# Substitutions in a minibinder against a bacterial flavodoxin domain

The target was a bacterial flavodoxin domain-containing protein.

Target sequence: MKTAIVYASVHHGNTKKIIDEIAKTKDVELIDATQTVEKDLSEYDLIGFASGVYGGKFHQSVLKFASVNLTDNKNVFLICTYGGRPVFKSIEQVIAYKHDNIVGRFSCKGFDTFGPFKLIGGVSKGHPDEKDLAAAVEFYNGLTEQPVFLK

Starting binder sequence: GLSLNDYFDMLAEKVEEKMEELEGLPEKETQEKIRDFLKAYSKTLDPGSEHDRNMKKAIKIMVKAIEEYIETLN

Predicted structure:
Amino acid sequence: MKTAIVYASVHHGNTKKIIDEIAKTKDVELIDATQTVEKDLSEYDLIGFASGVYGGKFHQSVLKFASVNLTDNKNVFLICTYGGRPVFKSIEQVIAYKHDNIVGRFSCKGFDTFGPFKLIGGVSKGHPDEKDLAAAVEFYNGLTEQPVFLK
Amino acid sequence: GLSLNDYFDMLAEKVEEKMEELEGLPEKETQEKIRDFLKAYSKTLDPGSEHDRNMKKAIKIMVKAIEEYIETLN
């Protein structure tokens, strides 16, 4: 089984911490959506989209990458790191238009100093932590055990 | 007990939910409406409850941070 995780991770690297831990798993490739606009996704059995929250949405580079490169009938999972609350609607709308299958969603807190949060020293301090990293790996391993990916 | 940072994290959830409702507004107007929302939320809290008194204290600090942030916007 071959997995790609398409991501954007800026500022504090919250999303990168999570996906780096997952990428220690064999046959997981990381694709930085801020550096790559087009990529043939046909070789991947499982495609992840990972982002922090930017104005209530996934990062625009991840949304654009999904819109440009996803084809129908793909198995997709979502990862959101957040200061206040997770958001998935923006990426889910792109995936729904493509008629793809969302096989799982994971989220965890990440240290966030955006806007007024900076003036109080940030929110979600200390996250992602070791429990968050372990939960992310457990989430990913659980996806790979679904019947669609066995044999 | 809960720390002041714990109350800020709870407030951040409400702030982000409100920001999602306000999608499409200019940043300054968005922050002004969030400030007003938090002031109204604070009025619903019970001053006889220790939890709610601490939340009201955290709201006051967050509102001041929002007002200072608004001053940085043109």
């Amino acid at each position: 089984m071959k997995t790609a995780i398409v991501y954007a991770s800026v500022h504090h690297g919250n999303t990168k911490k999570i996906i780096d831990e997952i990428a220690k798993t064999k046959d997981v490739e990381l694709i930085d959506a801020t550096q790559t606009v087009e990529k043939d996704l046909s070789e991947y059995d499982l495609i992840g989209f990972a982002s922090g929250v930017y104005g209530g949405k996934f990062h625009q580079s991840v949304l654009k990458f999904a819109s440009v490169n996803l084809t129908d009938n793909k198995n997709v999972f979502l990862i959101c790191t957040y200061g206040g609350r997770p958001v998935f609607k923006s990426i889910e709308q792109v995936i729904a238009y493509k008629h793809d299958n969302i096989v799982g969603r994971f989220s965890c807190k990440g240290f966030d100093t955006f806007g007024p949060f900076k003036l109080i020293g940030g929110v979600s301090k200390g996250h992602p932590d070791e429990k968050d990293l372990a939960a992310a790996v457990e989430f990913y391993n659980g996806l790979t055990e679904q019947p669609v990916f066995l044999k | 007990g809960l720390s002041l940072n714990d109350y800020f994290d709870m407030l951040a959830e409400k702030v982000e939910e409100k920001m999602e409702e306000l999608e499409g507004l200019p940043e300054k107007e968005t922050q002004e409406k969030i400030r007003d929302f938090l002031k109204a939320y604070s009025k619903t809290l019970d001053p006889g409850s220790e939890h709610d008194r601490n939340m009201k204290k955290a709201i006051k600090i967050m509102v001041k941070a929002i007002e200072e942030y608004i001053e940085t916007l043109n």

All structures and binding effects described here were computed rather than measured.

## Design 1: Q31Y

The predicted effect of Q31Y on binding was a large improvement over the starting binder, which served as the first reference. Gln31, in the binder's second helix, lay against the target's Pro116, and Tyr31 kept that partner. Aromatic rings tend to stack well on proline, so a better-matched surface probably accounted for the gain. This design became the reference.

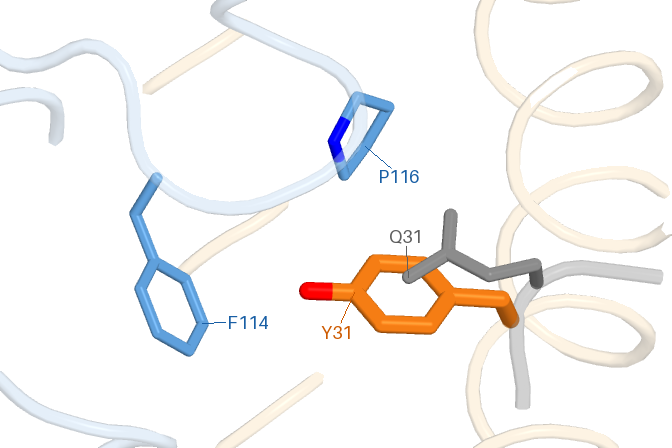
Q31Y with the old side chain in gray, the new one in orange, and target residues Phe114 and Pro116 in blue. Throughout, dashed lines are the polar contacts of just the one model drawn; a bond that most other predictions lack is treated as absent in the text.

## Design 2: M19E

In the predictions, M19E appeared to impair binding severely. Met19, in the binder's first helix, had rested on the target's Gly55, whereas Glu19 could not be placed reliably. Glycine leaves the backbone exposed, and covering it with a charged group may have cost too much in lost hydration. Methionine stayed.

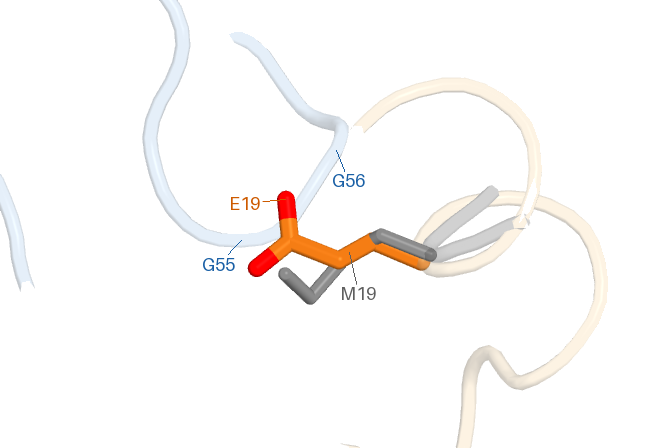
M19E beside target residues Gly55 and Gly56.

## Design 3: E16Q

With E16Q present, the binder's hold on the target was predicted to tighten. Glu16, in the first helix, had touched the target's Gly84 and Arg85 while sitting near its negatively charged Asp112. Neutral Gln16 presumably relieved that repulsion, and it hydrogen-bonded to the backbone of Gly84 and Arg85. Elsewhere, binder Glu17 gained a salt bridge to Arg85, while binder Glu23 lost one to target Lys57. E16Q joined Q31Y in the reference.

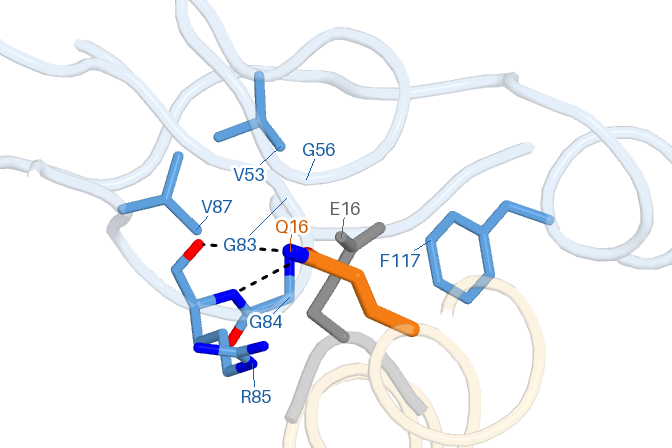
E16Q among target residues including Gly83, Gly84 and Arg85.

## Design 4: E13K

In terms of modelled binding, the E13K variant was impaired. Both side chains at this first-helix position lay against the target's Arg85, but lysine brought a positive charge up to another, a likely source of repulsion. The binder also lost the salt bridge from Glu17 to that arginine and the hydrogen bond from Gln16 to target Gly84. The substitution was dropped.

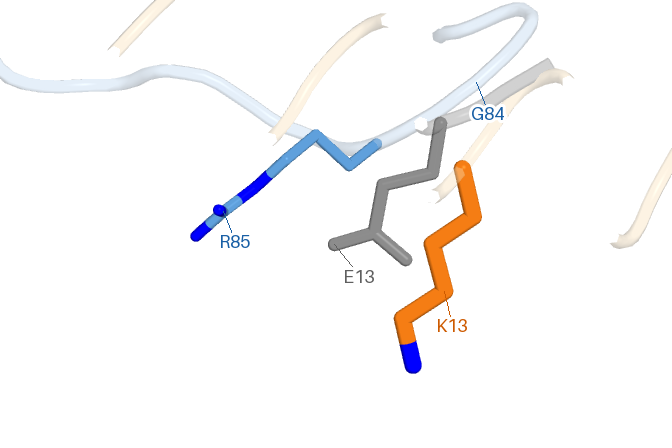
E13K next to the target's Gly84 and Arg85.

## Design 5: F8W

Next to the reference, the F8W variant was predicted to bind far worse. Trp8, in the binder's first helix, met the target's Ile120 just as Phe8 had, but the salt bridge between binder Glu17 and target Arg85 disappeared. The bulkier double ring may have nudged the helix, although the contacts explained little of so large a drop. Phe8 was kept.

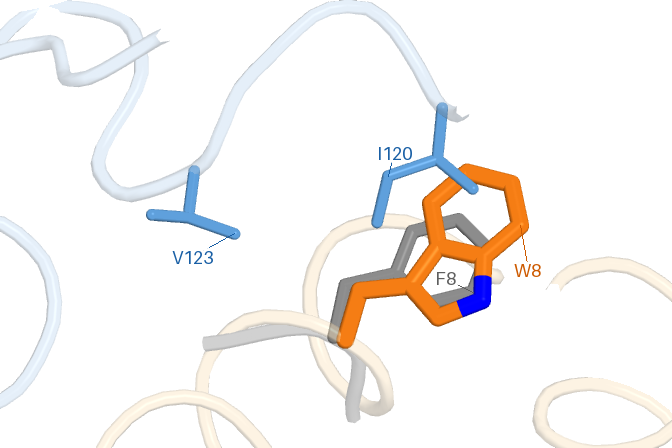
F8W with target residues Ile120 and Val123.

## Design 6: M62L

Owing to M62L, the modelled complex strengthened. In the reference, Met62 of the binder's third helix reached only Ile120 on the target, while Leu62 also met Pro116 and Phe117. Compact, branched leucine seemed to suit this nonpolar patch. Binder residues Leu11, Ala12 and Val15 gained contacts in and around it, though Met19 gave some up. M62L was carried forward with Q31Y and E16Q.

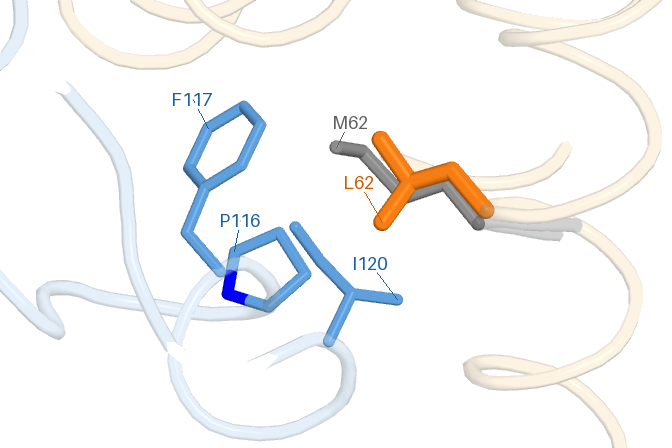
M62L with the target's Pro116, Phe117 and Ile120.

## Design 7: Q16L

Judged against the new reference, the computed effect of Q16L was a reduction in binding. The binder's Leu16 fitted against target Gly84, Arg85 and Phe114, but its hydrocarbon side chain could not reproduce glutamine's hydrogen bonds to the backbone. That loss, along with the salt bridge from binder Glu17 to Arg85, probably outweighed the added packing. Gln16 remained.

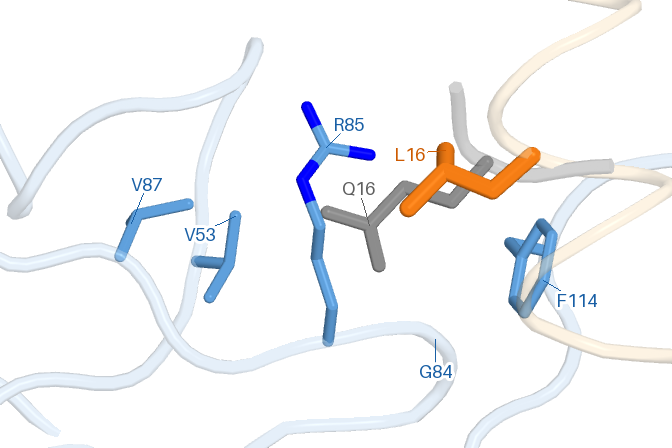
Q16L among target residues including Gly84, Arg85 and Phe114.

## Design 8: H51F

H51F appeared to have essentially no effect on predicted binding. Neither histidine nor phenylalanine at this position in the binder's third helix made lasting contact with the target, so the more hydrophobic ring apparently had nothing to act on. The reference was unchanged.

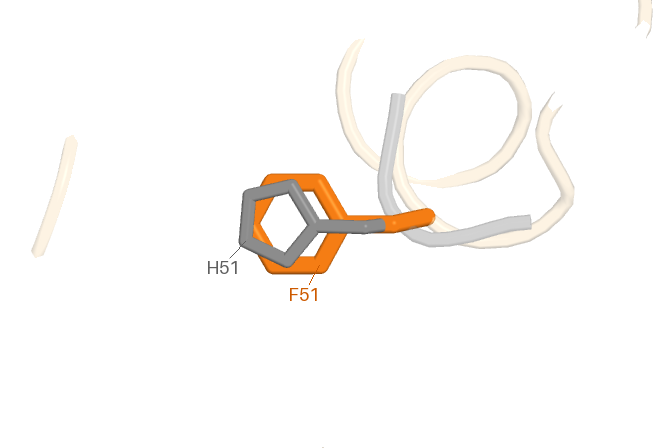
H51F, with no target residue near enough to be drawn.

## Design 9: F8Y

With F8Y in place, the binder's grip was expected to stay about the same. Tyr8 preserved the contact with the target's Ile120, and binder Gln16 picked up packing against target Gly84. Taken with the tryptophan result, this suggested room for an added hydroxyl but not for a second ring. The reference retained Phe8.

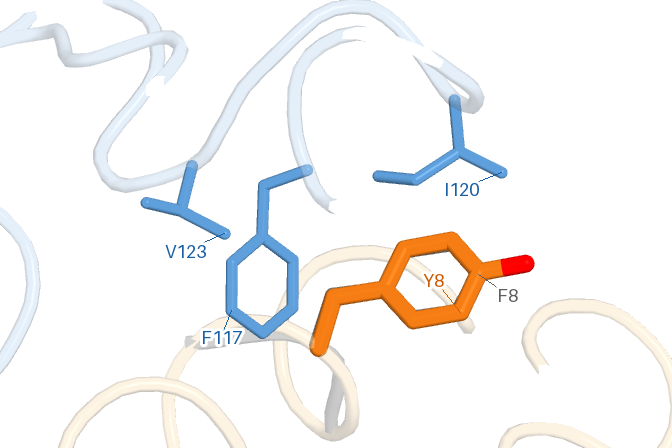
F8Y alongside target residues Phe117, Ile120 and Val123.

## Design 10: Q16E

Predicted binding was badly impaired in the Q16E variant, which restored the binder's starting residue. Glu16 still hydrogen-bonded to the backbone of target Gly84 and Arg85 and still touched Phe114, which pointed to charge as the problem. A carboxylate is costly to bury, especially near an acid such as the target's Asp112. Binder residues Leu11, Val15 and Met19 also lost nonpolar contacts. Glutamine kept its place.

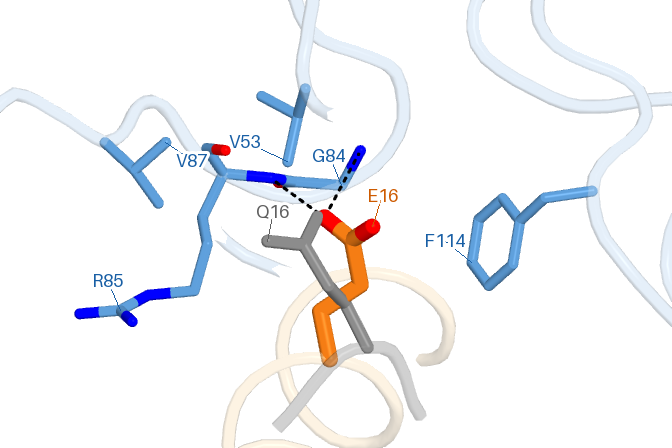
Q16E with nearby target residues, including Gly84, Arg85 and Phe114.

## Design 11: N5V

Compared with the reference, the N5V variant bound far worse in the calculations. Asn5, early in the binder's first helix, had leaned on the target's Lys125, while Val5 found no stable partner. Binder Leu11 also parted from target Phe117. A polar amide plausibly suited the surroundings of the lysine better than a short, greasy branch did. N5V was set aside.

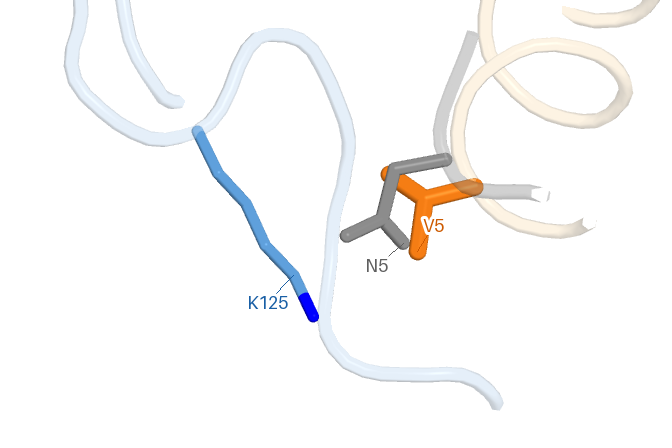
N5V near the target's Lys125.

## Design 12: E68K

After E68K, the modelled complex stayed about as stable as before. This position in the binder's third helix had no persistent target contact with either side chain. The same charge reversal had been costly at position 13, so its effect seemed to depend on what lay opposite. Glu68 was retained.

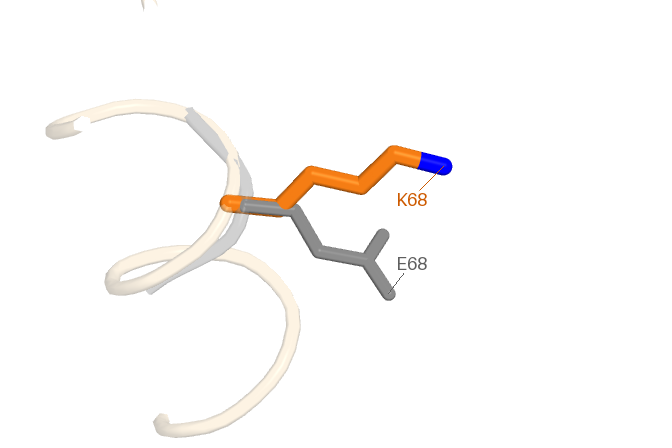
E68K, with no target residue within drawing distance.

## Design 13: I66W

The effect of I66W on predicted binding was a large reduction. Ile66, in the binder's third helix, touched the target's Pro116, and Trp66 reached Phe117 as well. Although binder Asn5 and Tyr69 gained interactions, Leu11, Ala12 and Val15 lost the contacts that had arrived with M62L. The large ring may have crowded the first helix away from the patch. Ile66 stayed.

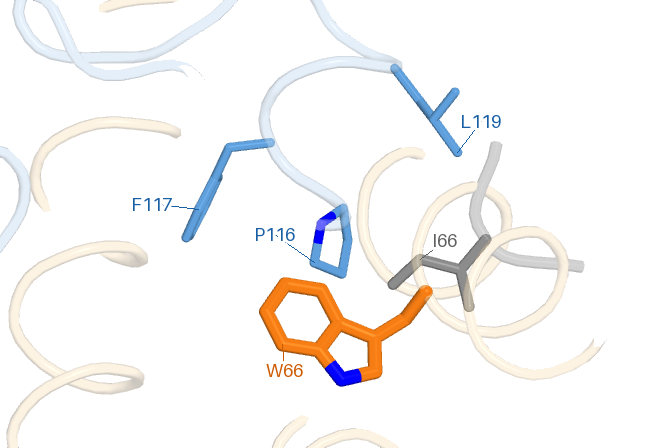
I66W with target residues Pro116, Phe117 and Leu119.

## Design 14: V15F

V15F appeared to leave computed binding much as it was. Val15, in the binder's first helix, had nestled against target Pro116 and Phe117, whereas Phe15 made no consistent contact. Binder Met19 took up both partners and Asn5 gained a hydrogen bond to target Lys125, which may have compensated. The substitution was not carried forward.

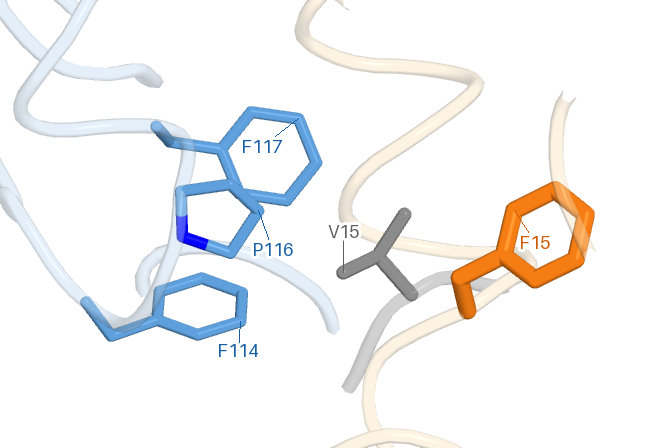
V15F with the target's Phe114, Pro116 and Phe117.

## Design 15: E20Y

Once E20Y was present, the binder's hold was predicted to loosen. Glu20, in the first helix, had touched the target's Gly56 and formed a salt bridge with its Arg85. Tyr20 covered target Gly55 and Gly56 and hydrogen-bonded to the latter's backbone, but this apparently did not repay the lost charge pair. The reference kept Glu20.

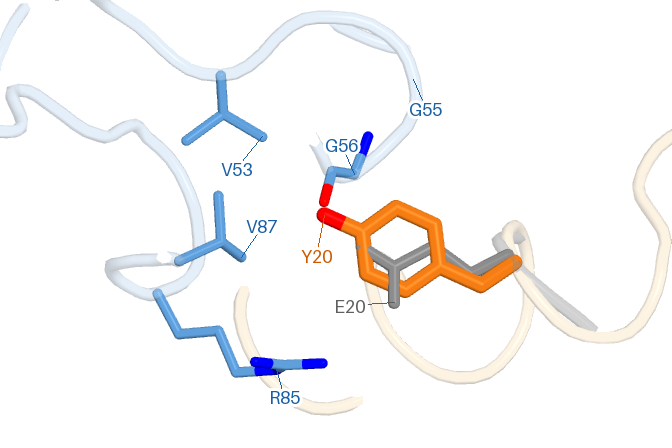
E20Y among target residues including Gly55, Gly56 and Arg85.

## Design 16: E13Q

As for predicted binding, the E13Q variant was essentially unchanged. The binder's Glu13 had rested against target Arg85, while Gln13 only grazed that residue and the adjacent Gly84. Read alongside E13K, this suggested that a negative charge here was dispensable but a positive one was unwelcome. Glu13 remained.

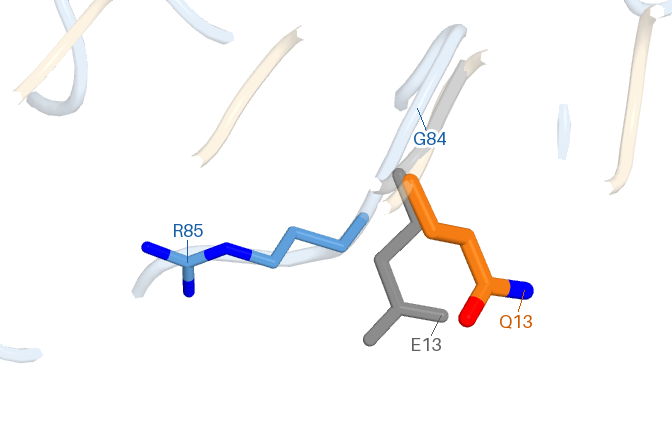
E13Q beside target residues Gly84 and Arg85.

## Design 17: L62F

Set against the reference, the L62F variant was computed to bind far worse. The binder's Phe62 met the same target residues as leucine had: Pro116, Phe117 and Ile120. Yet binder Leu11, Ala12 and Val15 lost contacts, just as with I66W. Extra bulk on the third helix again seemed to come at the first helix's expense, and Leu62 was kept.

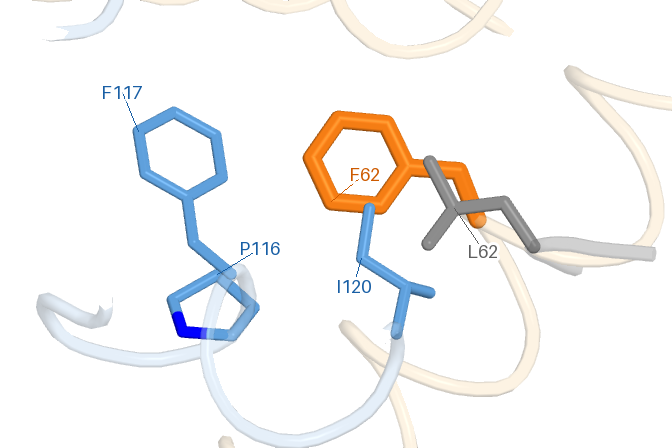
L62F with target residues Pro116, Phe117 and Ile120.

## Design 18: M19Q

As a result of M19Q, the predicted complex weakened. In this reference, binder Met19 lay against the target's Phe114 and Gly115, while Gln19 merely brushed Phe114. Binder Leu11, Val15 and Gln16 lost contacts too. Glutamine is close to methionine in length, so this result and M19E both implied a preference for a nonpolar side chain. Met19 stayed.

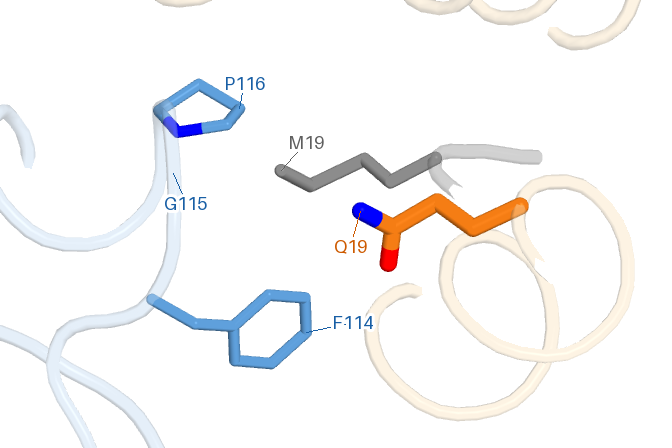
M19Q near the target's Phe114, Gly115 and Pro116.

## The resulting binder

The best design overall was design 6, which combined Q31Y, E16Q and M62L. It was predicted to bind far better than the starting binder, and its interface was modelled with confidence.

Final sequence: GLSLNDYFDMLAEKVQEKMEELEGLPEKETYEKIRDFLKAYSKTLDPGSEHDRNMKKAIKILVKAIEEYIETLN

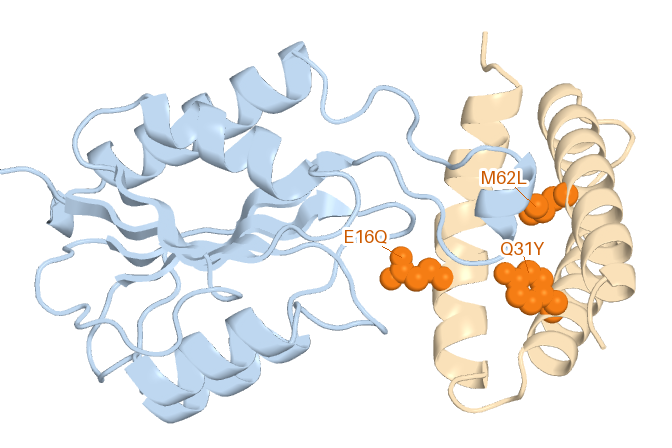
The whole final complex, with the target in pale blue, the binder in pale orange, and the side chains from E16Q, Q31Y and M62L as orange spheres.

## What this target wanted from a binder

The predictions favored close nonpolar packing around the target's stretch from Phe114 to Ile120. Binder Tyr31 lay on Pro116 and, in the final model, hydrogen-bonded to the backbone of target Gly115. Leucine was the best residue tried at binder position 62, supported by Ile34, Ala65, Ile66 and Tyr69. From the first helix, Phe8, Leu11, Ala12, Val15 and Met19 completed the cover, with a single aromatic ring preferred at position 8 and a nonpolar chain at 19.

Around the target's Gly84 and Arg85, the models favored a neutral hydrogen-bonding glutamine at binder position 16 and salt bridges from Glu17 and Glu20. Other polar contacts joined binder Asn5 to target Lys125, binder Asp9 to target Lys109 and Ser124, and binder Glu27 to target Lys118.

The predictions disfavored oversized rings at binder positions 8, 62 and 66, even when those rings kept their own contacts. They also argued against a positive charge at 13, an acid or a purely hydrophobic side chain at 16, polar residues at 19, valine at 5, and trading away the salt bridge at 20. Substitutions at positions 51 and 68, away from the interface, brought no predicted gain.